The target is HprK-related kinase A from Rheinheimera.

Target sequence: MTTSFVLASAPFNFQVNTSGSVLYDQLQQLYPSSVLQSTPASDIVDFQIDFKKNWLSLSQSYAFKLGQHHFRMTAKPQLLSVFEWGLNWAVSSYQNRYLCIHAAVLEKSGISLILPAPPGSGKSTLCALLMLSGWRLLSDEHCLIDPQTGLILPFVRPISLKNRSIAVLNQRYAKNIVQCVVPDTFKGTIGYLPPTAESWQLMHQPVQPAYVIFPKYNANVAATEFSGIAQSQLFMQLAVNCFNYTVLAEVGFETLGRLVKQVVGIRLEYADTDEALQLIAELD

Starting minibinder: MSDEILAEEIRRTPWQINPQGELFRLVLIIRRLKEVTILTAQFWRLDPDGTETKLGEEIFTDPNEN

This is the structural model for those sequences.
Amino acid sequence: MTTSFVLASAPFNFQVNTSGSVLYDQLQQLYPSSVLQSTPASDIVDFQIDFKKNWLSLSQSYAFKLGQHHFRMTAKPQLLSVFEWGLNWAVSSYQNRYLCIHAAVLEKSGISLILPAPPGSGKSTLCALLMLSGWRLLSDEHCLIDPQTGLILPFVRPISLKNRSIAVLNQRYAKNIVQCVVPDTFKGTIGYLPPTAESWQLMHQPVQPAYVIFPKYNANVAATEFSGIAQSQLFMQLAVNCFNYTVLAEVGFETLGRLVKQVVGIRLEYADTDEALQLIAELD
Amino acid sequence: MSDEILAEEIRRTPWQINPQGELFRLVLIIRRLKEVTILTAQFWRLDPDGTETKLGEEIFTDPNEN
């Protein structure tokens, strides 16, 4: 049995064909019906995805296929996490309309935050905490910059949380705020935090870049520290976090240069998460 | 402001290939003057005939720390 739907996660429409109905049922827990569409609202398709069971495989693996490109993975308890990773892969590797920085993005009252995601940074946990404290989510993983306007485009999807971060969030706010928790995935235990209603309502509204914040948790600091980042360091740090910098060539280089000249770069070192959130909320 | 260069460092990233087979790199020229440090970031392509072409340049000026 094949299930077909459109995931209209602006700025992209993903047409998905998948085996069975389990994935669709899981996505319904995370995405509103205006985004997860069984009857497409538009004929525009940016990505055509087949995520189907390989009936000839002994492991009964799924193949995530995007045109001529594909990967296979055993999707036993991890069907949703493999699919969500596949969407990340599609955007990171195969869209080149926008400069794509590996970063979370949030906005409140016209103030935008770009949180680049170097490995091990705790970015998704901070992103989730900011969203739950009143910042609308633009993206957990993909900061999309339109080269023509310099604006950040939302790409609103559930925040992916791993391992201890799931417990941190559930203890802080309420049991079960992290949804669709799956143990023993290829990335450990994974769960998803649905975006807030405001995040979905504003999913078509771009923002001006304002701040780039590099967070660093350090249990040994006595107080939260904001310090400025020189533009030269900011340029180099953002360049290494771009997925498609060289594919966009001169356009990508110019877009990144303009971004760096627009924003204020900040190092944030903290031990007390509430103190850090409060200081971020005071940015103007 | 000072026009005298007190120190200069040039860093080159490795050539990186994109999906179209084109080779690119950054060249970072870091010049320390008396009161400021200037980074000139250049974006380069290596053409199939071995010619190197500068596609773009950005200049950043930062006050020296002290």

Every structure here was computed, and every verdict on binding comes from a prediction about the interface rather than a measurement.

## Design 1: I5E

The first change, I5E, replaced a hydrophobic side chain with an acidic one in a loop near the binder's N-terminus. I5 had no lasting contact with the target.

Predicted binding stayed about the same. E5 did not engage the target either, so the new charge probably had nothing to attract or repel across the interface. The starting design remained the parent.

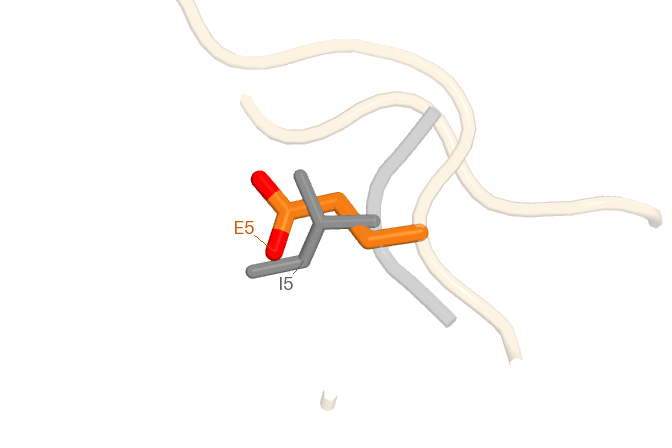
The binder's I5E change, with the old side chain in gray and the new one in orange; target residues are blue in these close-ups, though none is near enough to appear here. Dashes in these pictures mark polar contacts in a single prediction; only those that persist from model to model count as bonds in the text.

## Design 2: F60T

On the binder's fifth strand, F60 rested against the target's Q231, F235, V260 and K261. F60T exchanged its aromatic ring for a short, polar side chain.

The modelled interface deteriorated, and the change was dropped. The binder could no longer be placed on the target with confidence, leaving no new contacts to inspect. Threonine is probably too small to cover the hydrophobic surface offered by the target's F235 and V260.

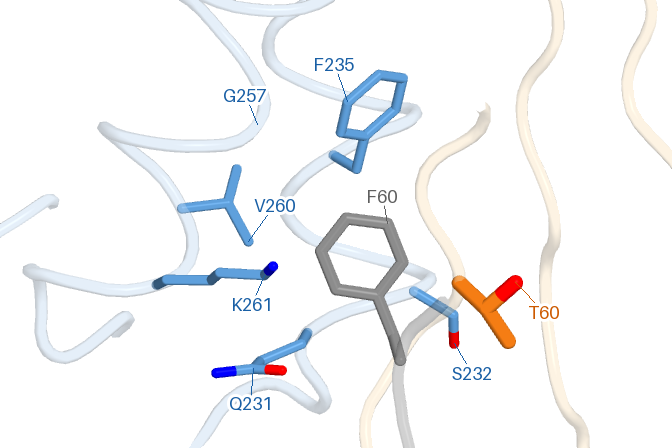
F60T on the binder, shown with target residues Q231, S232, F235, G257, V260 and K261.

## Design 3: F43Y

F43Y added a hydroxyl to a ring on the binder's fourth strand. The original phenylalanine lay among the target's Y245, A249, E250 and F253.

This design was predicted to bind worse, so F43 stayed. Its position on the target became uncertain. One plausible reason is that the hydroxyl lengthened the side chain in a confined spot, where it may also have lacked a hydrogen-bond partner.

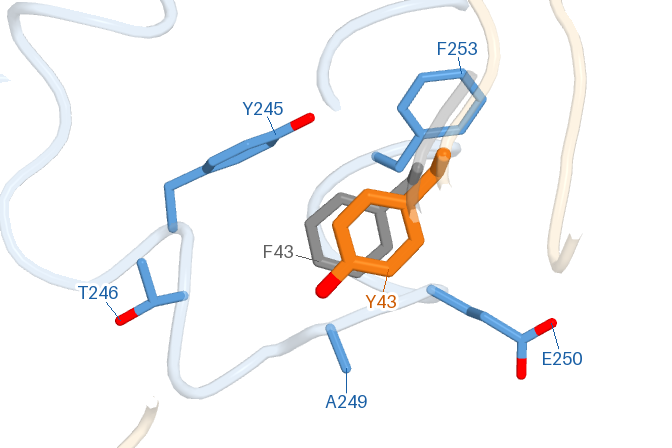
The binder's F43Y change beside Y245, T246, A249, E250 and F253 of the target.

## Design 4: F60H

F60H put histidine in place of the binder phenylalanine that touched the target's Q231, F235, V260 and K261. Histidine is also flat and aromatic, but smaller and more polar.

Compared with the parent, the modelled interface got worse, and the change was set aside. No reliable bound arrangement emerged. A ring alone was apparently not enough, perhaps because histidine's nitrogens are costly to bury against hydrophobic neighbors.

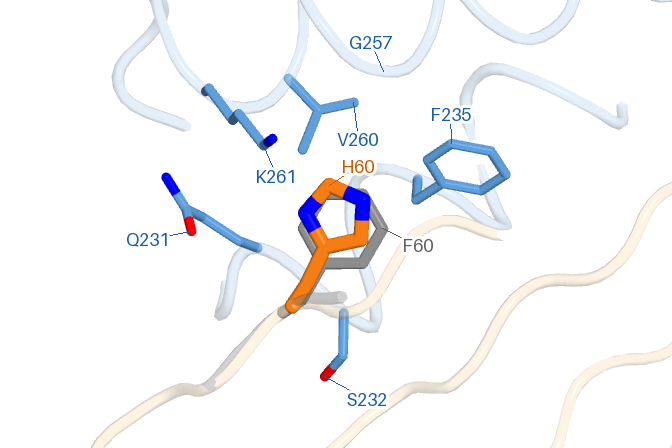
F60H on the binder, with the target's Q231, S232, F235, G257, V260 and K261 around it.

## Design 5: F60W

With F60W, the same binder position received tryptophan. This offered a larger, double ring to the target patch that F60 had covered, around F235 and V260.

The design was predicted to bind worse and was not kept. Again, the prediction did not settle on a trustworthy complex. Tryptophan has plenty of hydrophobic surface, so the likelier problem was its size or shape. With smaller and larger replacements both falling short, this site seemed to fit phenylalanine closely.

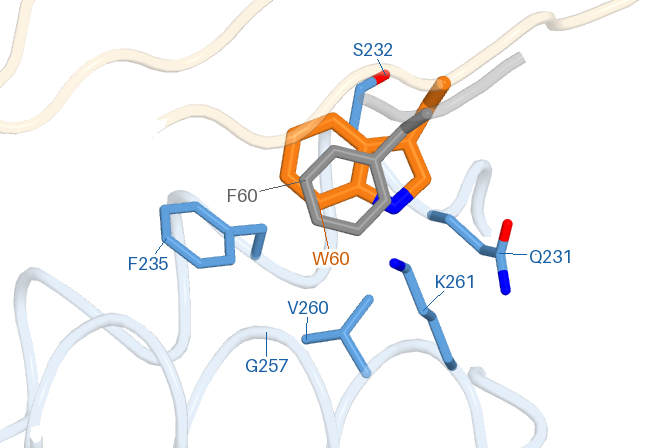
The binder's F60W change alongside target residues Q231, S232, F235, G257, V260 and K261.

## Design 6: L28Y

L28, on the binder's third strand, touched the target's M236. L28Y replaced the branched leucine with a longer, aromatic side chain.

The modelled interface improved greatly, and this design became the parent. Y28 kept the contact with M236 and also reached the target's F235. Aromatic rings sit well against both methionine and phenylalanine, and tyrosine probably covered hydrophobic surface that leucine had left exposed. No hydrogen bond to the target appeared for its hydroxyl, which points to packing as the explanation.

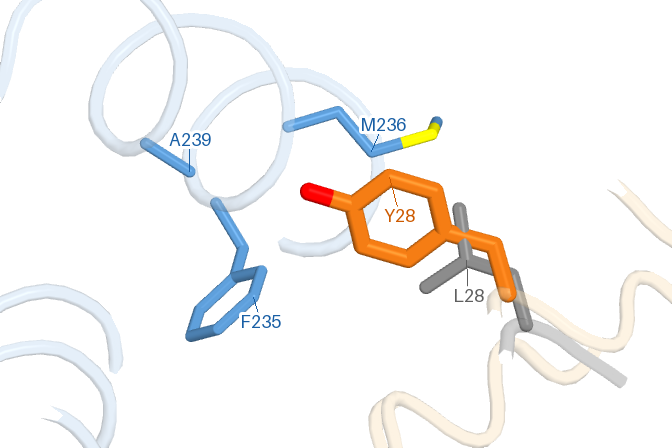
L28Y on the binder, next to the target's F235, M236 and A239.

## Design 7: F43L

In the new parent, the binder's F43 still contacted the target's Y245, A249, E250 and F253. F43L removed the ring while keeping the position hydrophobic.

There was little difference in predicted binding, and the parent kept F43. Leucine held on to A249, E250 and F253 but lost touch with Y245. Taken with the earlier tyrosine result, this suggested that the site needed a nonpolar side chain of suitable size more than it needed an aromatic one.

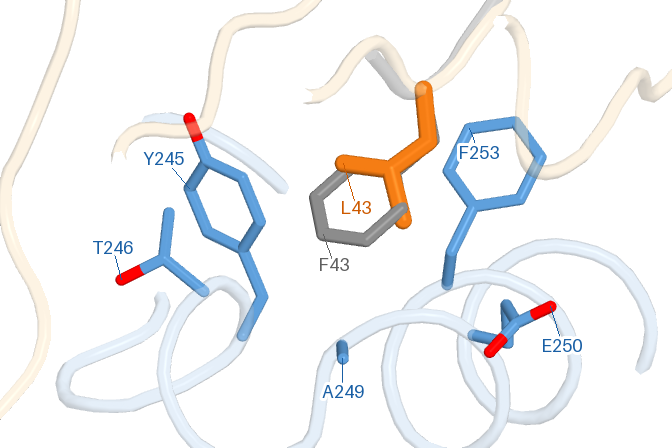
The binder's F43L change, drawn with Y245, T246, A249, E250 and F253 of the target.

## Design 8: A41Q

A41 sat on the binder's fourth strand, its methyl group against the target's F235 and F253. A41Q introduced a longer side chain ending in a polar amide.

Predicted binding was far worse, and the change was discarded. The binder had no dependable placement on the target. If alanine could already touch both phenylalanines, there was probably little room for glutamine, and the rings would have made poor partners for its amide. This design could not separate the effect of size from that of polarity.

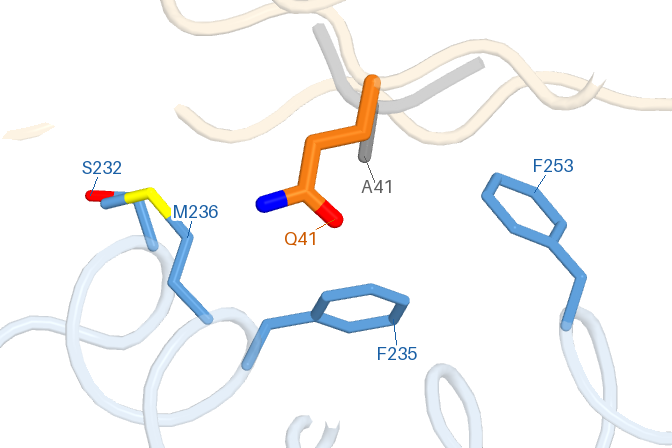
A41Q on the binder, facing target residues S232, F235, M236 and F253.

## Design 9: Y28W

Y28W enlarged the binder's aromatic side chain on the third strand, where tyrosine lay against the target's F235 and M236.

The modelled interface deteriorated, so tyrosine was retained. W28 touched the same target residues, and the contacts therefore did not explain the loss. Perhaps the broader ring system fitted less neatly, while tyrosine supplied more reach than leucine without too much width.

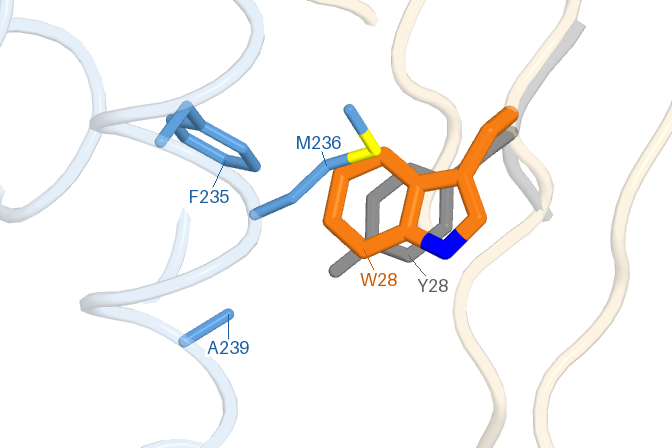
The binder's Y28W change near the target's F235, M236 and A239.

## Design 10: L39Y/L55P

L39Y/L55P altered two binder strands at once. L39, on the fourth, touched the target's S232, while L55, on the fifth, touched the target's E250.

The pair was predicted to bind much worse than the parent, and neither change went forward. How the binder would sit on the target was left unresolved. Tyrosine may have crowded the helix around S232. Proline, which restricts the backbone and lacks an amide hydrogen, may have disrupted its strand. Neither change was tested alone, so either or both could have been responsible.

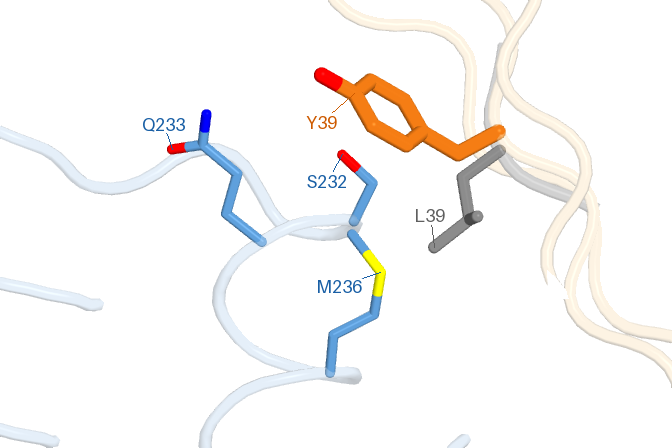
L39Y, one of the two binder changes in this design, with target residues S232, Q233 and M236.

## Design 11: L39V

L39V shortened the binder leucine that contacted the target's S232. Valine is still hydrophobic, and its branching close to the backbone suits a β-strand.

This brought a large improvement in the modelled interface, and the design took over as the parent. V39 still touched S232, and the new contacts appeared elsewhere. The binder's N18 formed a hydrogen bond to the backbone of the target's T246, and its L26 reached the target's F235. The backbone of the binder's I59 also hydrogen-bonded to the target's K261. The smaller side chain may have let the sheet settle more closely against the target's helices.

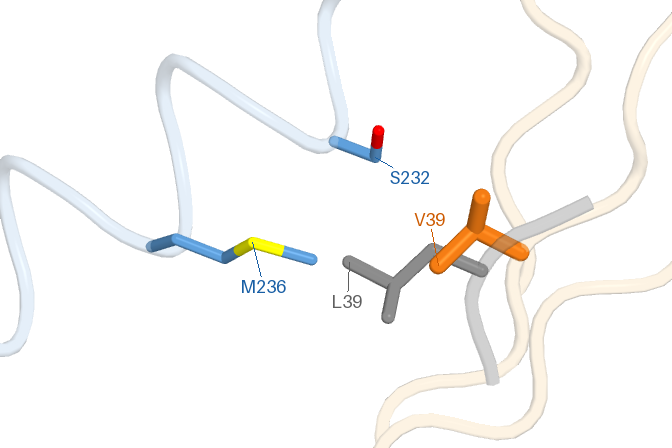
L39V on the binder, beside S232 and M236 of the target.

## Design 12: E65L

E65 lay in a loop at the binder's C-terminal end and had no persistent target contact. E65L traded its negative charge for a hydrophobic side chain.

The design was predicted to bind about as well as the parent, which stayed in place. L65 found no regular partner on the target either. Extra hydrophobic surface presumably offers little when there is nothing to bury it against.

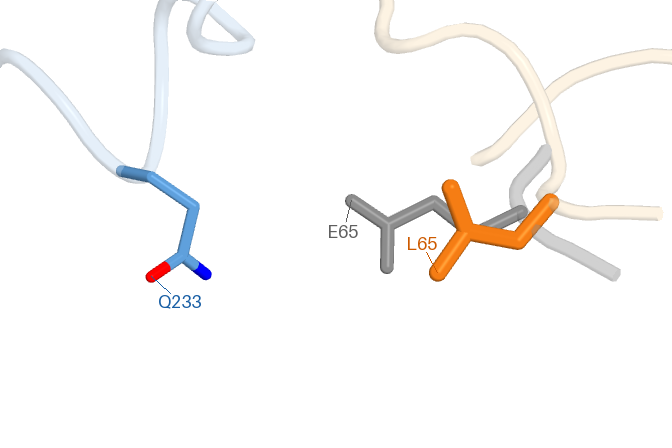
The binder's E65L change, shown with the target's Q233.

## Design 13: F60Y

By now, the binder's F60 touched the target's S232 as well as Q231, F235, V260 and K261. F60Y kept the ring and added a hydroxyl at its tip.

Predicted binding worsened, and F60 was kept. Y60 lost contact with K261 while retaining its other neighbors. The hydrogen bonds from the binder's N18 to the target's T246 and from its I59 to the target's K261 disappeared, as did the contact between its A41 and the target's F253. The binder's Q16 and N18 gained contacts with the target's T246 and V247, respectively, but these did not make up the loss. Accommodating the hydroxyl may have shifted the binder, consistent with a site closely matched to phenylalanine.

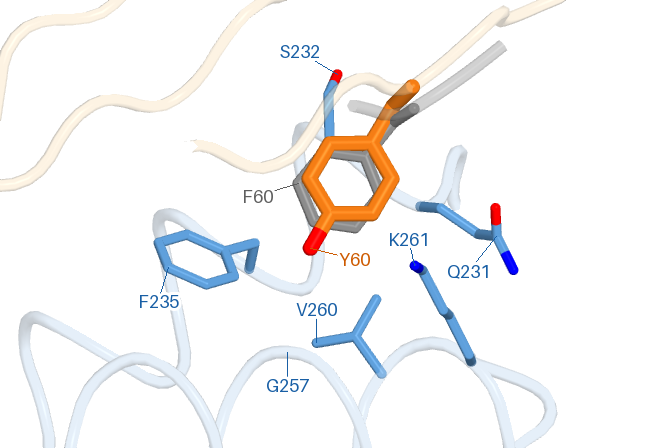
F60Y on the binder, among target residues Q231, S232, F235, G257, V260 and K261.

## Design 14: Q16K/E58W

Q16K/E58W changed the binder's second and fifth strands. Q16 had hydrogen-bonded to the target's Y245. E58 had lain against the target's F253 and G257 and formed a salt bridge with its K261.

This design was predicted to bind better, and both changes were carried forward. K16 gave up the hydrogen bond and rested against the target's T246. W58 lost the salt bridge but spread over the target's F253, E254, G257, R258 and K261, and hydrogen-bonded to the backbone of F253. Elsewhere, the binder's N18 gained contact with the target's V247, while its A41 lost contact with F253.

Glycine leaves an open space on a helix surface, so G257 may have given the broad tryptophan ring somewhere to lie. Because the changes came together, however, neither can be credited alone.

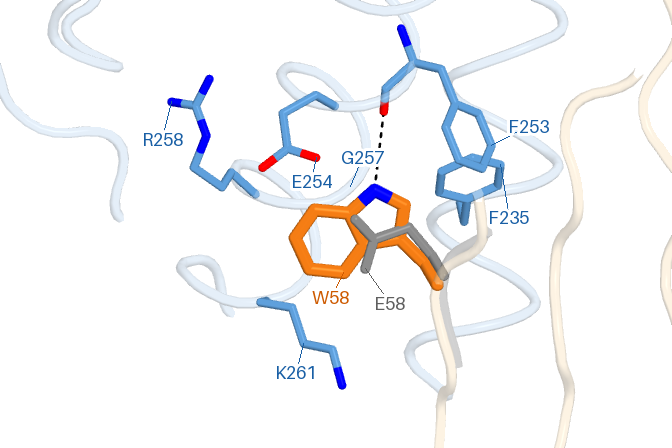
E58W, one of the two binder changes in this design, with the target's F235, F253, E254, G257, R258 and K261.

## What the target wants

The best design overall combined Q16K/L28Y/L39V/E58W. It had a confidently modelled interface and was predicted to bind far better than the starting design.

Final minibinder: MSDEILAEEIRRTPWKINPQGELFRLVYIIRRLKEVTIVTAQFWRLDPDGTETKLGEWIFTDPNEN

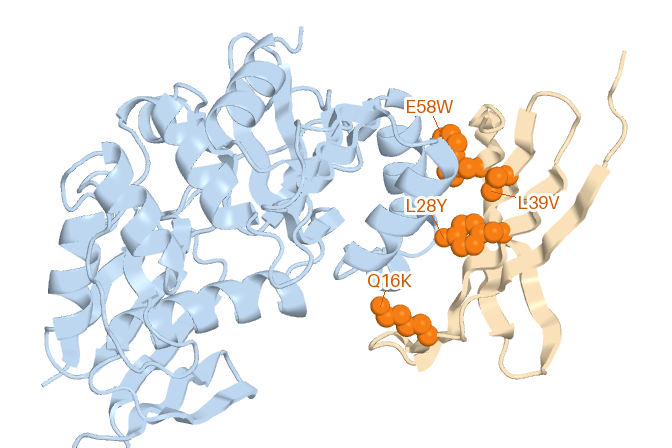
The whole final complex, with the target in pale blue, the binder in pale orange and the side chains that differ from the start as orange spheres.

The predictions favor a binder sheet that lays well-fitted, mostly hydrophobic side chains across the target's helices, centered on F235 and F253. On the binder, they favor phenylalanine at 60, tyrosine at 28 and a compact valine at 39. Position 41 did better with a small alanine than with glutamine, and position 43 accepted either phenylalanine or leucine. Tryptophan at 58 and lysine at 16 were favored as a pair.

Other binder residues completed the modelled interface without being tested individually. P19, F24, L26 and L55 added packing, while N18, D62 and the backbone of I59 made hydrogen bonds to the target.

The predictions argue against threonine, histidine, tryptophan or tyrosine at binder position 60, tyrosine at 43, glutamine at 41, tryptophan in place of Y28, and the L39Y/L55P combination. The changes at loop positions 5 and 65 made little difference. Where the binder met this target, the computed results favored a close fit over simply adding bulk.